A binder for this site on a protein-tyrosine-phosphatase from Actinomycetota had to cover a chemically mixed surface: loops with exposed backbone and scattered hydrophobic side chains, bordered by arginines and a pair of acidic residues. The problem was to bury nonpolar surface without stranding polar groups.

Target sequence: MSTDEIPLRDAPRPSDDGVRPMVVFLCTGNAARSVMAAAMLRARLGDDPVVSVASGGTHVLPGQPMSVRTRGALARHGLRDPFHRSHQLGPADVERASLILAMEPDHVRWMRRMHPEGASRTGSLRRVVRHLAPGGLGDLGPRVASMGLERVDVETWEEVVDPGAGDQSAYDAAADEIAVLTERLLARLFHP

Starting binder, a 63-residue minibinder: MKRKSLEELYKEQFELIKQYFEAVLSSDDPDADDYEIKELQKQIAEVKKLIREREEEEERKNQ

Here is the predicted structure of the unmutated complex.
């Protein structure tokens, strides 16, 4: 399906006020999975969100656009994110984040090794969606802490499969899964 | 025959991932079947497997 035939919406990119909670999505290159998740969550939150959203990677060539196949996958969901540029996750991101959402166990292990100060706020997207206790954003910190994220034995079921060098269908499948996970995440973040 | 250290494997992984993204970005047709990109993906998967095996070995030694 051509993206010219589907109305596309820019995923919102409101300024961060430094005060609201921040969710950071983390994958390897910040070119596919974390970009999909951030764009989709921003679209669900809208132009005046109560949660800030960012993304980054473990092994990044900085300043690059998302992969072409990621753009195609987002377009199937009616979205584009033309201002995305790849970002290496660093100490400032870790300090700012209320919650860091990894796409696979290896990303969690990378955080524990490279940024241990953020380990208690880092879990896989799949694990957090499954286990984050319901509540409001005002108690997000205690809710995250109750999961003991720095101590969990991360497991293979937590992986959102990396589309990697796969074709467009692999990227579309990853985006379809991430769309479901971000919808569930949003319900968990705010669900009383 | 000497086994690579975990630190050497992390360094190799980093270099392979950089090369992979550089190759992808230099392609005129991102949908093209590119042997170099596929070979790098294979090497990254192999290094990732070795890293996980060695991390598990080190964890057992520290029990």
């Amino acid at each position: 399906m051509s993206t010219d035939e589907i109305p596309l919406r820019d995923a919102p990119r409101p300024s961060d006020d430094g005060v609201r909670p921040m969710v950071v999505f983390l994958c390897t290159g910040n070119a596919a999975r974390s970009v999909m998740a951030a764009a989709m969550l921003r679209a669900r939150l809208g132009d005046d969100p109560v949660v800030s959203v960012a993304s980054g990677g473990t092994h990044v060539l900085p300043g690059q656009p998302m992969s072409v196949r990621t753009r195609g996958a987002l377009a199937r969901h009616g979205l584009r994110d033309p201002f995305h540029r790849s970002h290496q996750l660093g100490p400032a991101d870790v300090e700012r984040a209320s919650l860091i959402l990894a796409m696979e166990p290896d990303h969690v292990r990378w955080m524990r090794r490279m940024h241990p100060e953020g380990a208690s706020r880092t879990g896989s997207l799949r694990r957090v969606v499954r286990h984050l206790a319901p509540g409001g954003l005002g108690d997000l910190g205690p809710r995250v802490a109750s999961m003991g994220l720095e101590r969990v034995d991360v497991e293979t079921w937590e992986e959102v499969v990396d589309p990697g060098a796969g074709d467009q269908s692999a990227y579309d499948a990853a985006a379809d899964e991430i769309a479901v996970l971000t919808e569930r995440l949003l319900a968990r973040l705010f669900h009383p | 025959m000497k086994r690579k250290s975990l630190e050497e494997l992390y360094k190799e992984q980093f270099e392979l991932i950089k090369q992979y993204f550089e190759a992808v970005l230099s392609s005129d047709d991102p949908d093209a079947d590119d042997y170099e990109i596929k070979e790098l993906q294979k090497q990254i998967a192999e290094v990732k497997k070795l890293i996980r095996e060695r991390e598990e070995e080190e964890e057992r030694k520290n029990q």

All structures and effects on binding described here came from computation, not experiment.

On the binder's first helix, Tyr10 lay against target Arg113, Phe14 against His59, Ile17 against Thr28 and His59, and Phe21 against Gly29 and Leu61, while Tyr20 hydrogen-bonded to the target backbone. The binder's loop reached target Val68 and Arg69, and its second helix faced Ala165, Glu104, Asp106 and Arg109. This design was the first baseline, the best so far against which each candidate was judged.

The first candidate had leucine in place of Tyr20 and glutamate in place of Lys48. Predicted affinity decreased sharply, and no reliable complex emerged. Tyr20 had hydrogen-bonded to the backbone of target Gly164, which a leucine side chain cannot do. Lys48 had formed salt bridges with target Glu104 and Asp106, which glutamate would probably repel. Either mutation could have been responsible, and neither was kept.

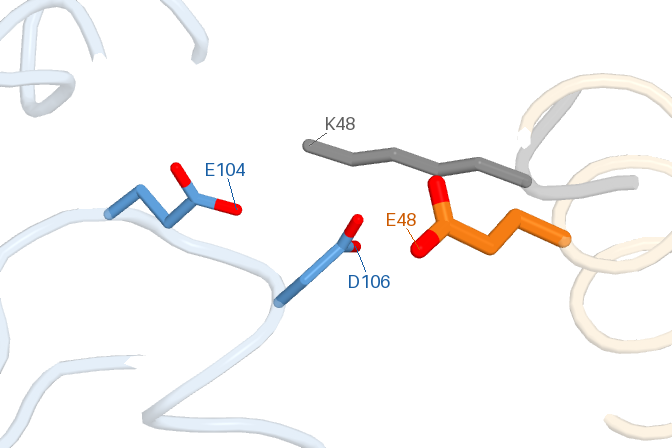
Glutamate (orange, new) in place of binder Lys48 (gray, old), with target Glu104 and Asp106 (blue). Only one of the repeated predictions is pictured each time, with dashes for its possible hydrogen bonds; the description keeps to bonds found in a majority of the models.

Tyrosine in place of Val24, on the first helix, decreased predicted affinity. The valine had made no consistent contact with the target, so there was no obvious interaction to lose. The larger ring may have been hard to accommodate in this baseline, but without a dependable model of the complex the cause remained unclear.

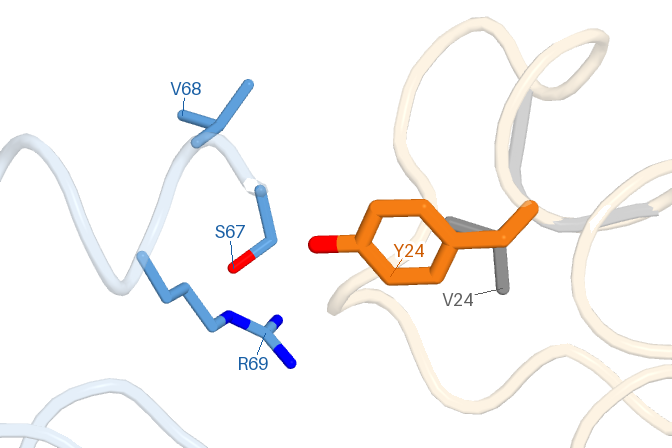
Tyrosine in place of binder Val24, overlaid on the earlier pose near target Ser67, Val68 and Arg69.

With leucine in place of Glu22, predicted affinity was essentially unchanged. Both side chains rested against target Leu61, so the more hydrophobic one apparently added little. Elsewhere, binder Asp31 lost its salt bridge to target Arg69. The baseline stayed as it was.

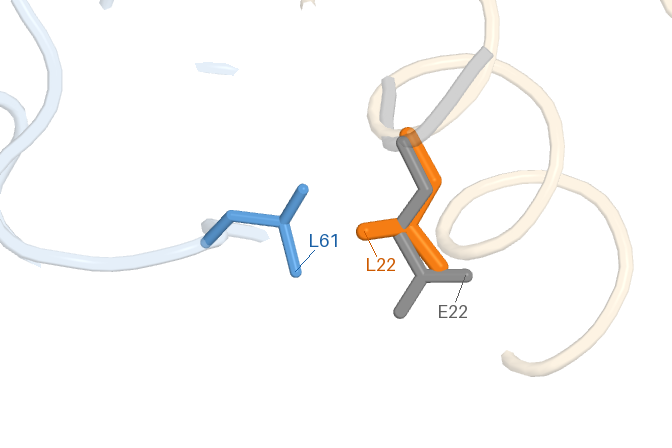
Leucine in place of binder Glu22, beside target Leu61.

Next came serine in place of loop residue Asp29 and glutamate in place of Ile37 on the second helix. Predicted affinity increased, and this became the baseline. Position 29 made no lasting target contact before or after, and position 37 only grazed target Ala165 in both. Binder Tyr10 gained a hydrogen bond to target Arg113, while the salt bridge from Asp31 to Arg69 disappeared. The mutated residues' own contacts did not explain the gain.

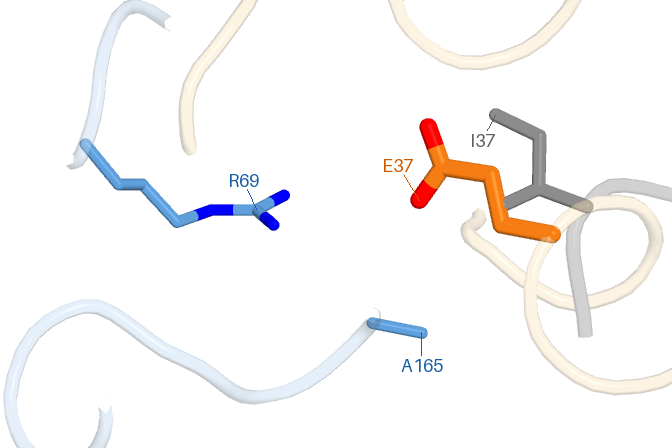
Glutamate in place of binder Ile37, with target Arg69 and Ala165.

Glutamate in place of Lys38, also on the second helix, produced a large decrease in predicted affinity. The lysine had only brushed target Ala165, and the glutamate made no stable contact. Yet the binder shifted, losing hydrogen bonds from Tyr10 to target Arg113 and from Tyr20 and Gln41 to the Ala165 backbone. The charge reversal may have disturbed the binder's own helices or its electrostatic fit to the target.

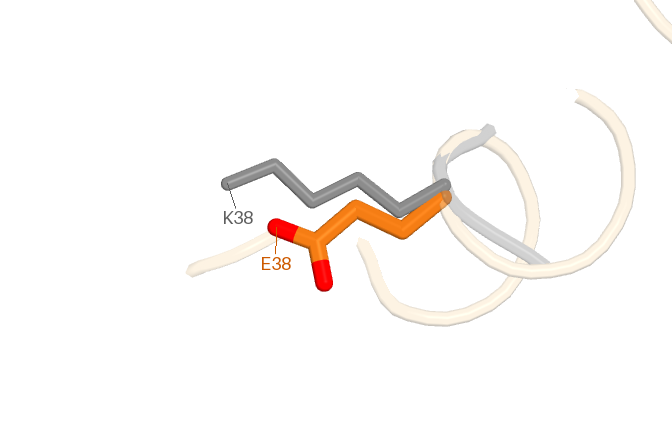
Glutamate in place of binder Lys38, with the old binder overlaid on the new pose.

A candidate combined threonine in place of Leu25, on the first helix, with tryptophan in place of Arg52, on the second. Predicted affinity decreased steeply. Leu25 had nestled against target Leu61 and Gln64, and Arg52 had lain along target Arg109 despite their like charges. The binder now docked differently, with Thr25 skimming target Ser169 and Ala173 and Trp52 finding no regular partner.

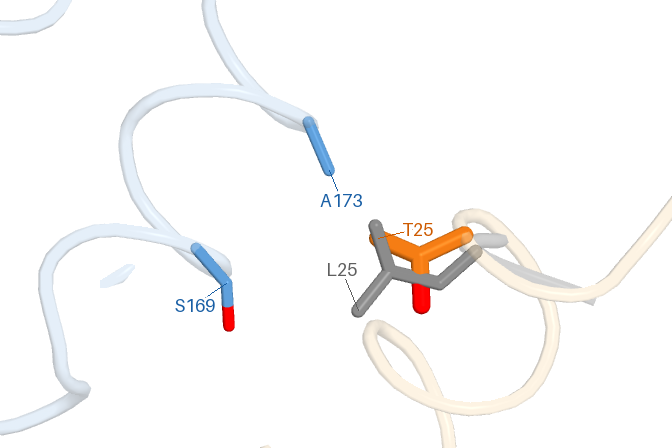
Threonine in place of binder Leu25, with the old binder overlaid on the new pose near target Ser169 and Ala173.

Arginine in place of Phe14, together with tryptophan in place of Arg52, decreased predicted affinity greatly and left the binder without a trustworthy placement. Phe14 had covered target His59, and a flexible, charged side chain was plausibly a poor substitute for its ring. The contact between binder Arg52 and target Arg109 was also given up, so the effects could not be separated.

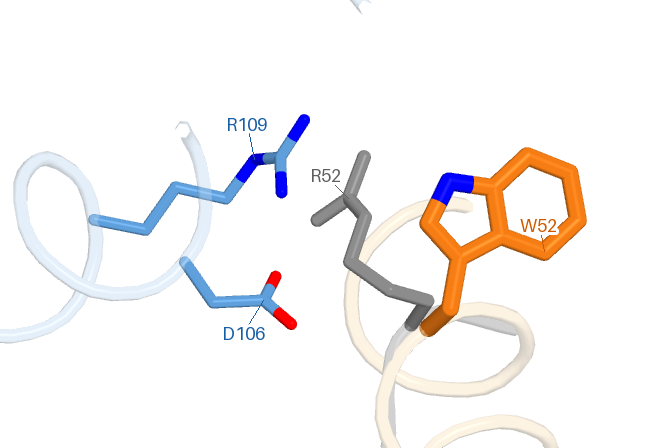
Tryptophan in place of binder Arg52, overlaid on the earlier pose near target Asp106 and Arg109.

For alanine in place of Leu25 with threonine in place of Glu37, the result was a large decrease in predicted affinity. No convincing complex formed. Alanine was probably too short to reach target Leu61 and Gln64 as leucine had. Glu37 had made only a glancing contact with target Ala165, although losing its charge could also have mattered.

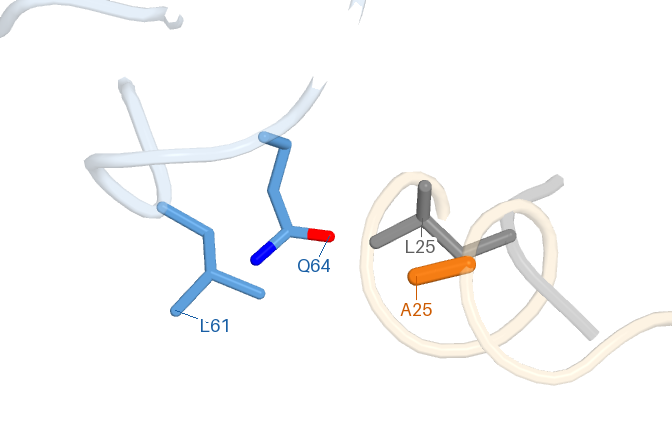
Alanine in place of binder Leu25, with target Leu61 and Gln64.

Another candidate carried lysine in place of both Glu22 and Arg52. Its predicted affinity decreased markedly, and its binding mode was uncertain. Glu22 had been at the fringe of target Leu61, while Arg52 had been in close contact with target Arg109. Lysine preserved the charge at 52 but not the flat guanidinium group, and it reversed the charge at 22, so either could have contributed.

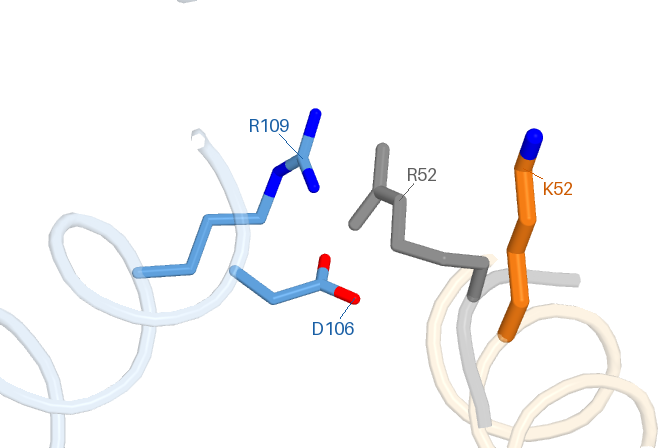
Lysine in place of binder Arg52, near target Asp106 and Arg109.

When tryptophan went in place of both Asp28 in the loop and Glu55 on the second helix, predicted affinity decreased heavily. The two acids had only lightly touched target Val68 and Arg109, respectively, and the mutant could not be placed reliably. Crowding, or the loss of negative charge near target arginines, was a possible cause.

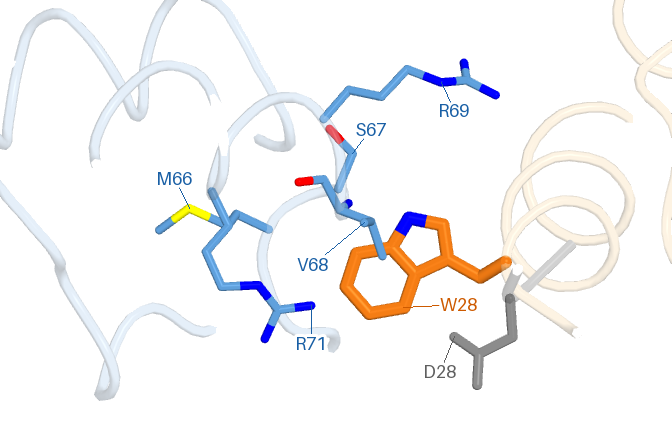
Tryptophan in place of binder Asp28, overlaid on the earlier pose near target Ser67, Val68 and Arg69.

Glutamine in place of Arg52, on its own, caused a large decrease in predicted affinity. No credible complex remained, even though the mutation removed a positive charge from beside target Arg109. Guanidinium groups can stack despite their charge, especially with an acid such as target Asp106 nearby. A need for that long, flat-ended side chain would also fit the tryptophan and lysine candidates.

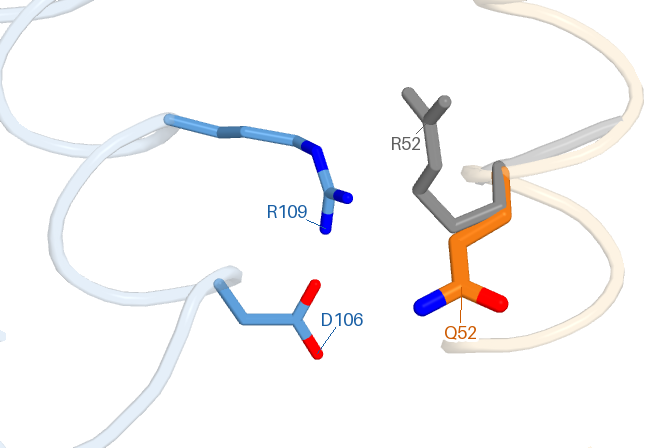
Glutamine in place of binder Arg52, overlaid on the earlier pose near target Asp106 and Arg109.

Tyrosine in place of Leu25 brought a large increase in predicted affinity and became the baseline. It kept leucine's contacts with target Leu61 and Gln64 and added a hydrogen bond to the backbone of Pro65. Binder Asp28 also settled against target Val68 and hydrogen-bonded to its backbone. Taken with the threonine and alanine candidates, this suggested that position 25 benefited from bulk and reach.

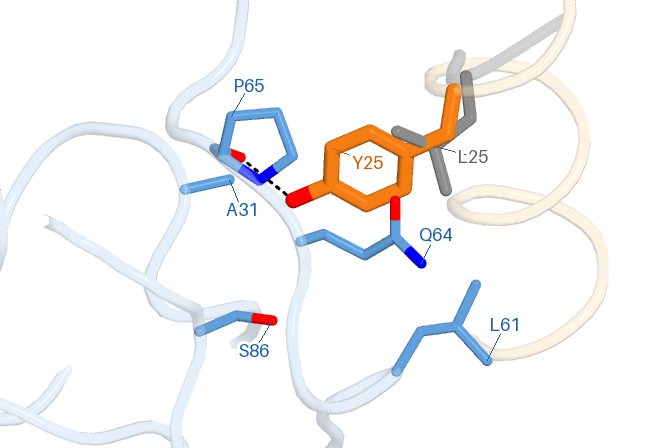
Tyrosine in place of binder Leu25, among target Ala31, Leu61, Gln64, Pro65 and Ser86.

With arginine in place of Lys48, predicted affinity decreased drastically. The lysine had bridged target Glu104 and Asp106, whereas the mutant gave no dependable pose. Since the positive charge was retained, this acidic pair seemed to need lysine's compact ammonium group as well.

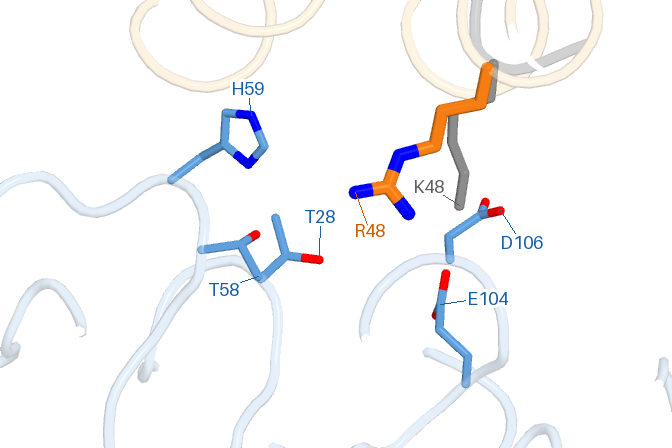
Arginine in place of binder Lys48, overlaid on the earlier pose near target His59, Glu104 and Asp106.

Glutamine in place of Asp28 and glutamate in place of Gln41 left predicted affinity about level. Gln28 lost the aspartate's contact and hydrogen bond with target Val68. On the second helix, Glu41 kept the hydrogen bond to the target Ala165 backbone and sat more snugly against that residue. The two effects may have cancelled, and neither mutation was carried forward.

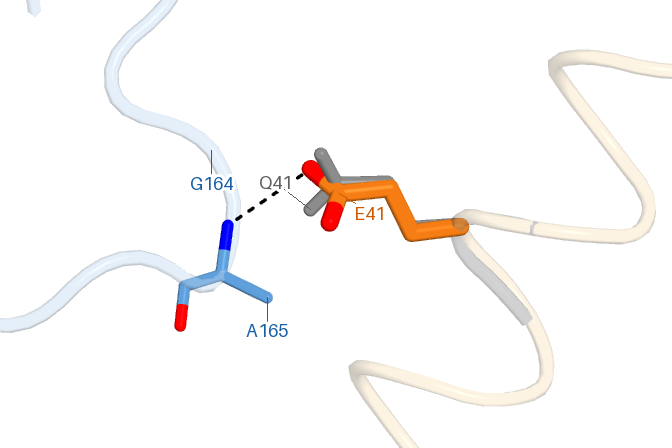
Glutamate in place of binder Gln41, with target Gly164 and Ala165.

Alanine in place of Glu22, paired with tyrosine in place of Val24, increased predicted affinity and gave a new baseline. Where valine had lacked a partner, Tyr24 fitted against target Ala31, Ser67, Arg69 and Tyr171, hydrogen-bonding to Ser67 and Tyr171. Binder Glu37 gained a salt bridge to target Arg69. Meanwhile, Ala22 scarcely reached target Leu61, binder Phe21 lost contact with it, and Tyr25 lost its bond to Pro65. Tyr24 alone had decreased predicted affinity in the starting design, so its value apparently depended on Ala22, the mutations retained earlier, or both.

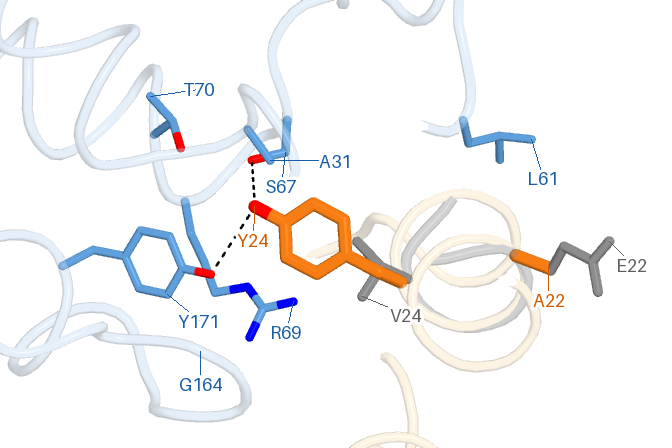
Tyrosine in place of binder Val24 and alanine in place of Glu22, with target Ala31, Leu61, Ser67, Arg69 and Tyr171.

That candidate was the best overall, carrying Ala22, Tyr24, Tyr25, Ser29 and Glu37. Its interface was modelled with confidence, and its predicted affinity was far above that of the start.

Final binder: MKRKSLEELYKEQFELIKQYFAAYYSSDSPDADDYEEKELQKQIAEVKKLIREREEEEERKNQ

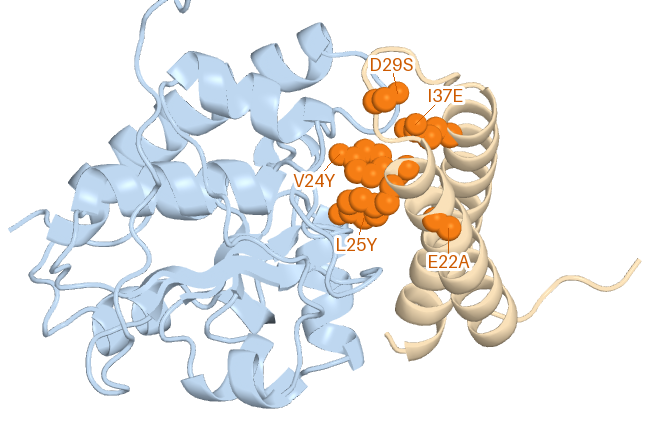
The final complex, with the target pale blue, the binder pale orange and side chains that differ from the start as orange spheres.

For this target, the predictions favored a largely aromatic face on the binder's first helix. Tyr10, Phe14, Ile17 and Phe21 covered target Arg113, His59, Thr28 and Gly29, and Tyr20 bonded to the backbone of Gly164 and Ala165, though none was tested alone. The clearest gain came from tyrosine at 25, against target Leu61 and Gln64. Tyrosine at 24, reaching target Ser67 and Tyr171, was favored only in the later context. Position 22 tolerated leucine or alanine.

On the second helix, the predictions favored lysine at 48 for target Glu104 and Asp106, and arginine at 52 beside Arg109. Glu37 paired with target Arg69, and either glutamine or glutamate at 41 could bond to the Ala165 backbone. The mutations to avoid were glutamate at 38 and replacements at 48 or 52, even conservative ones. On weaker evidence from paired mutations, the predictions also disfavored small residues at 25, loss of the rings at 14 and 20, and tryptophans at 28 and 55.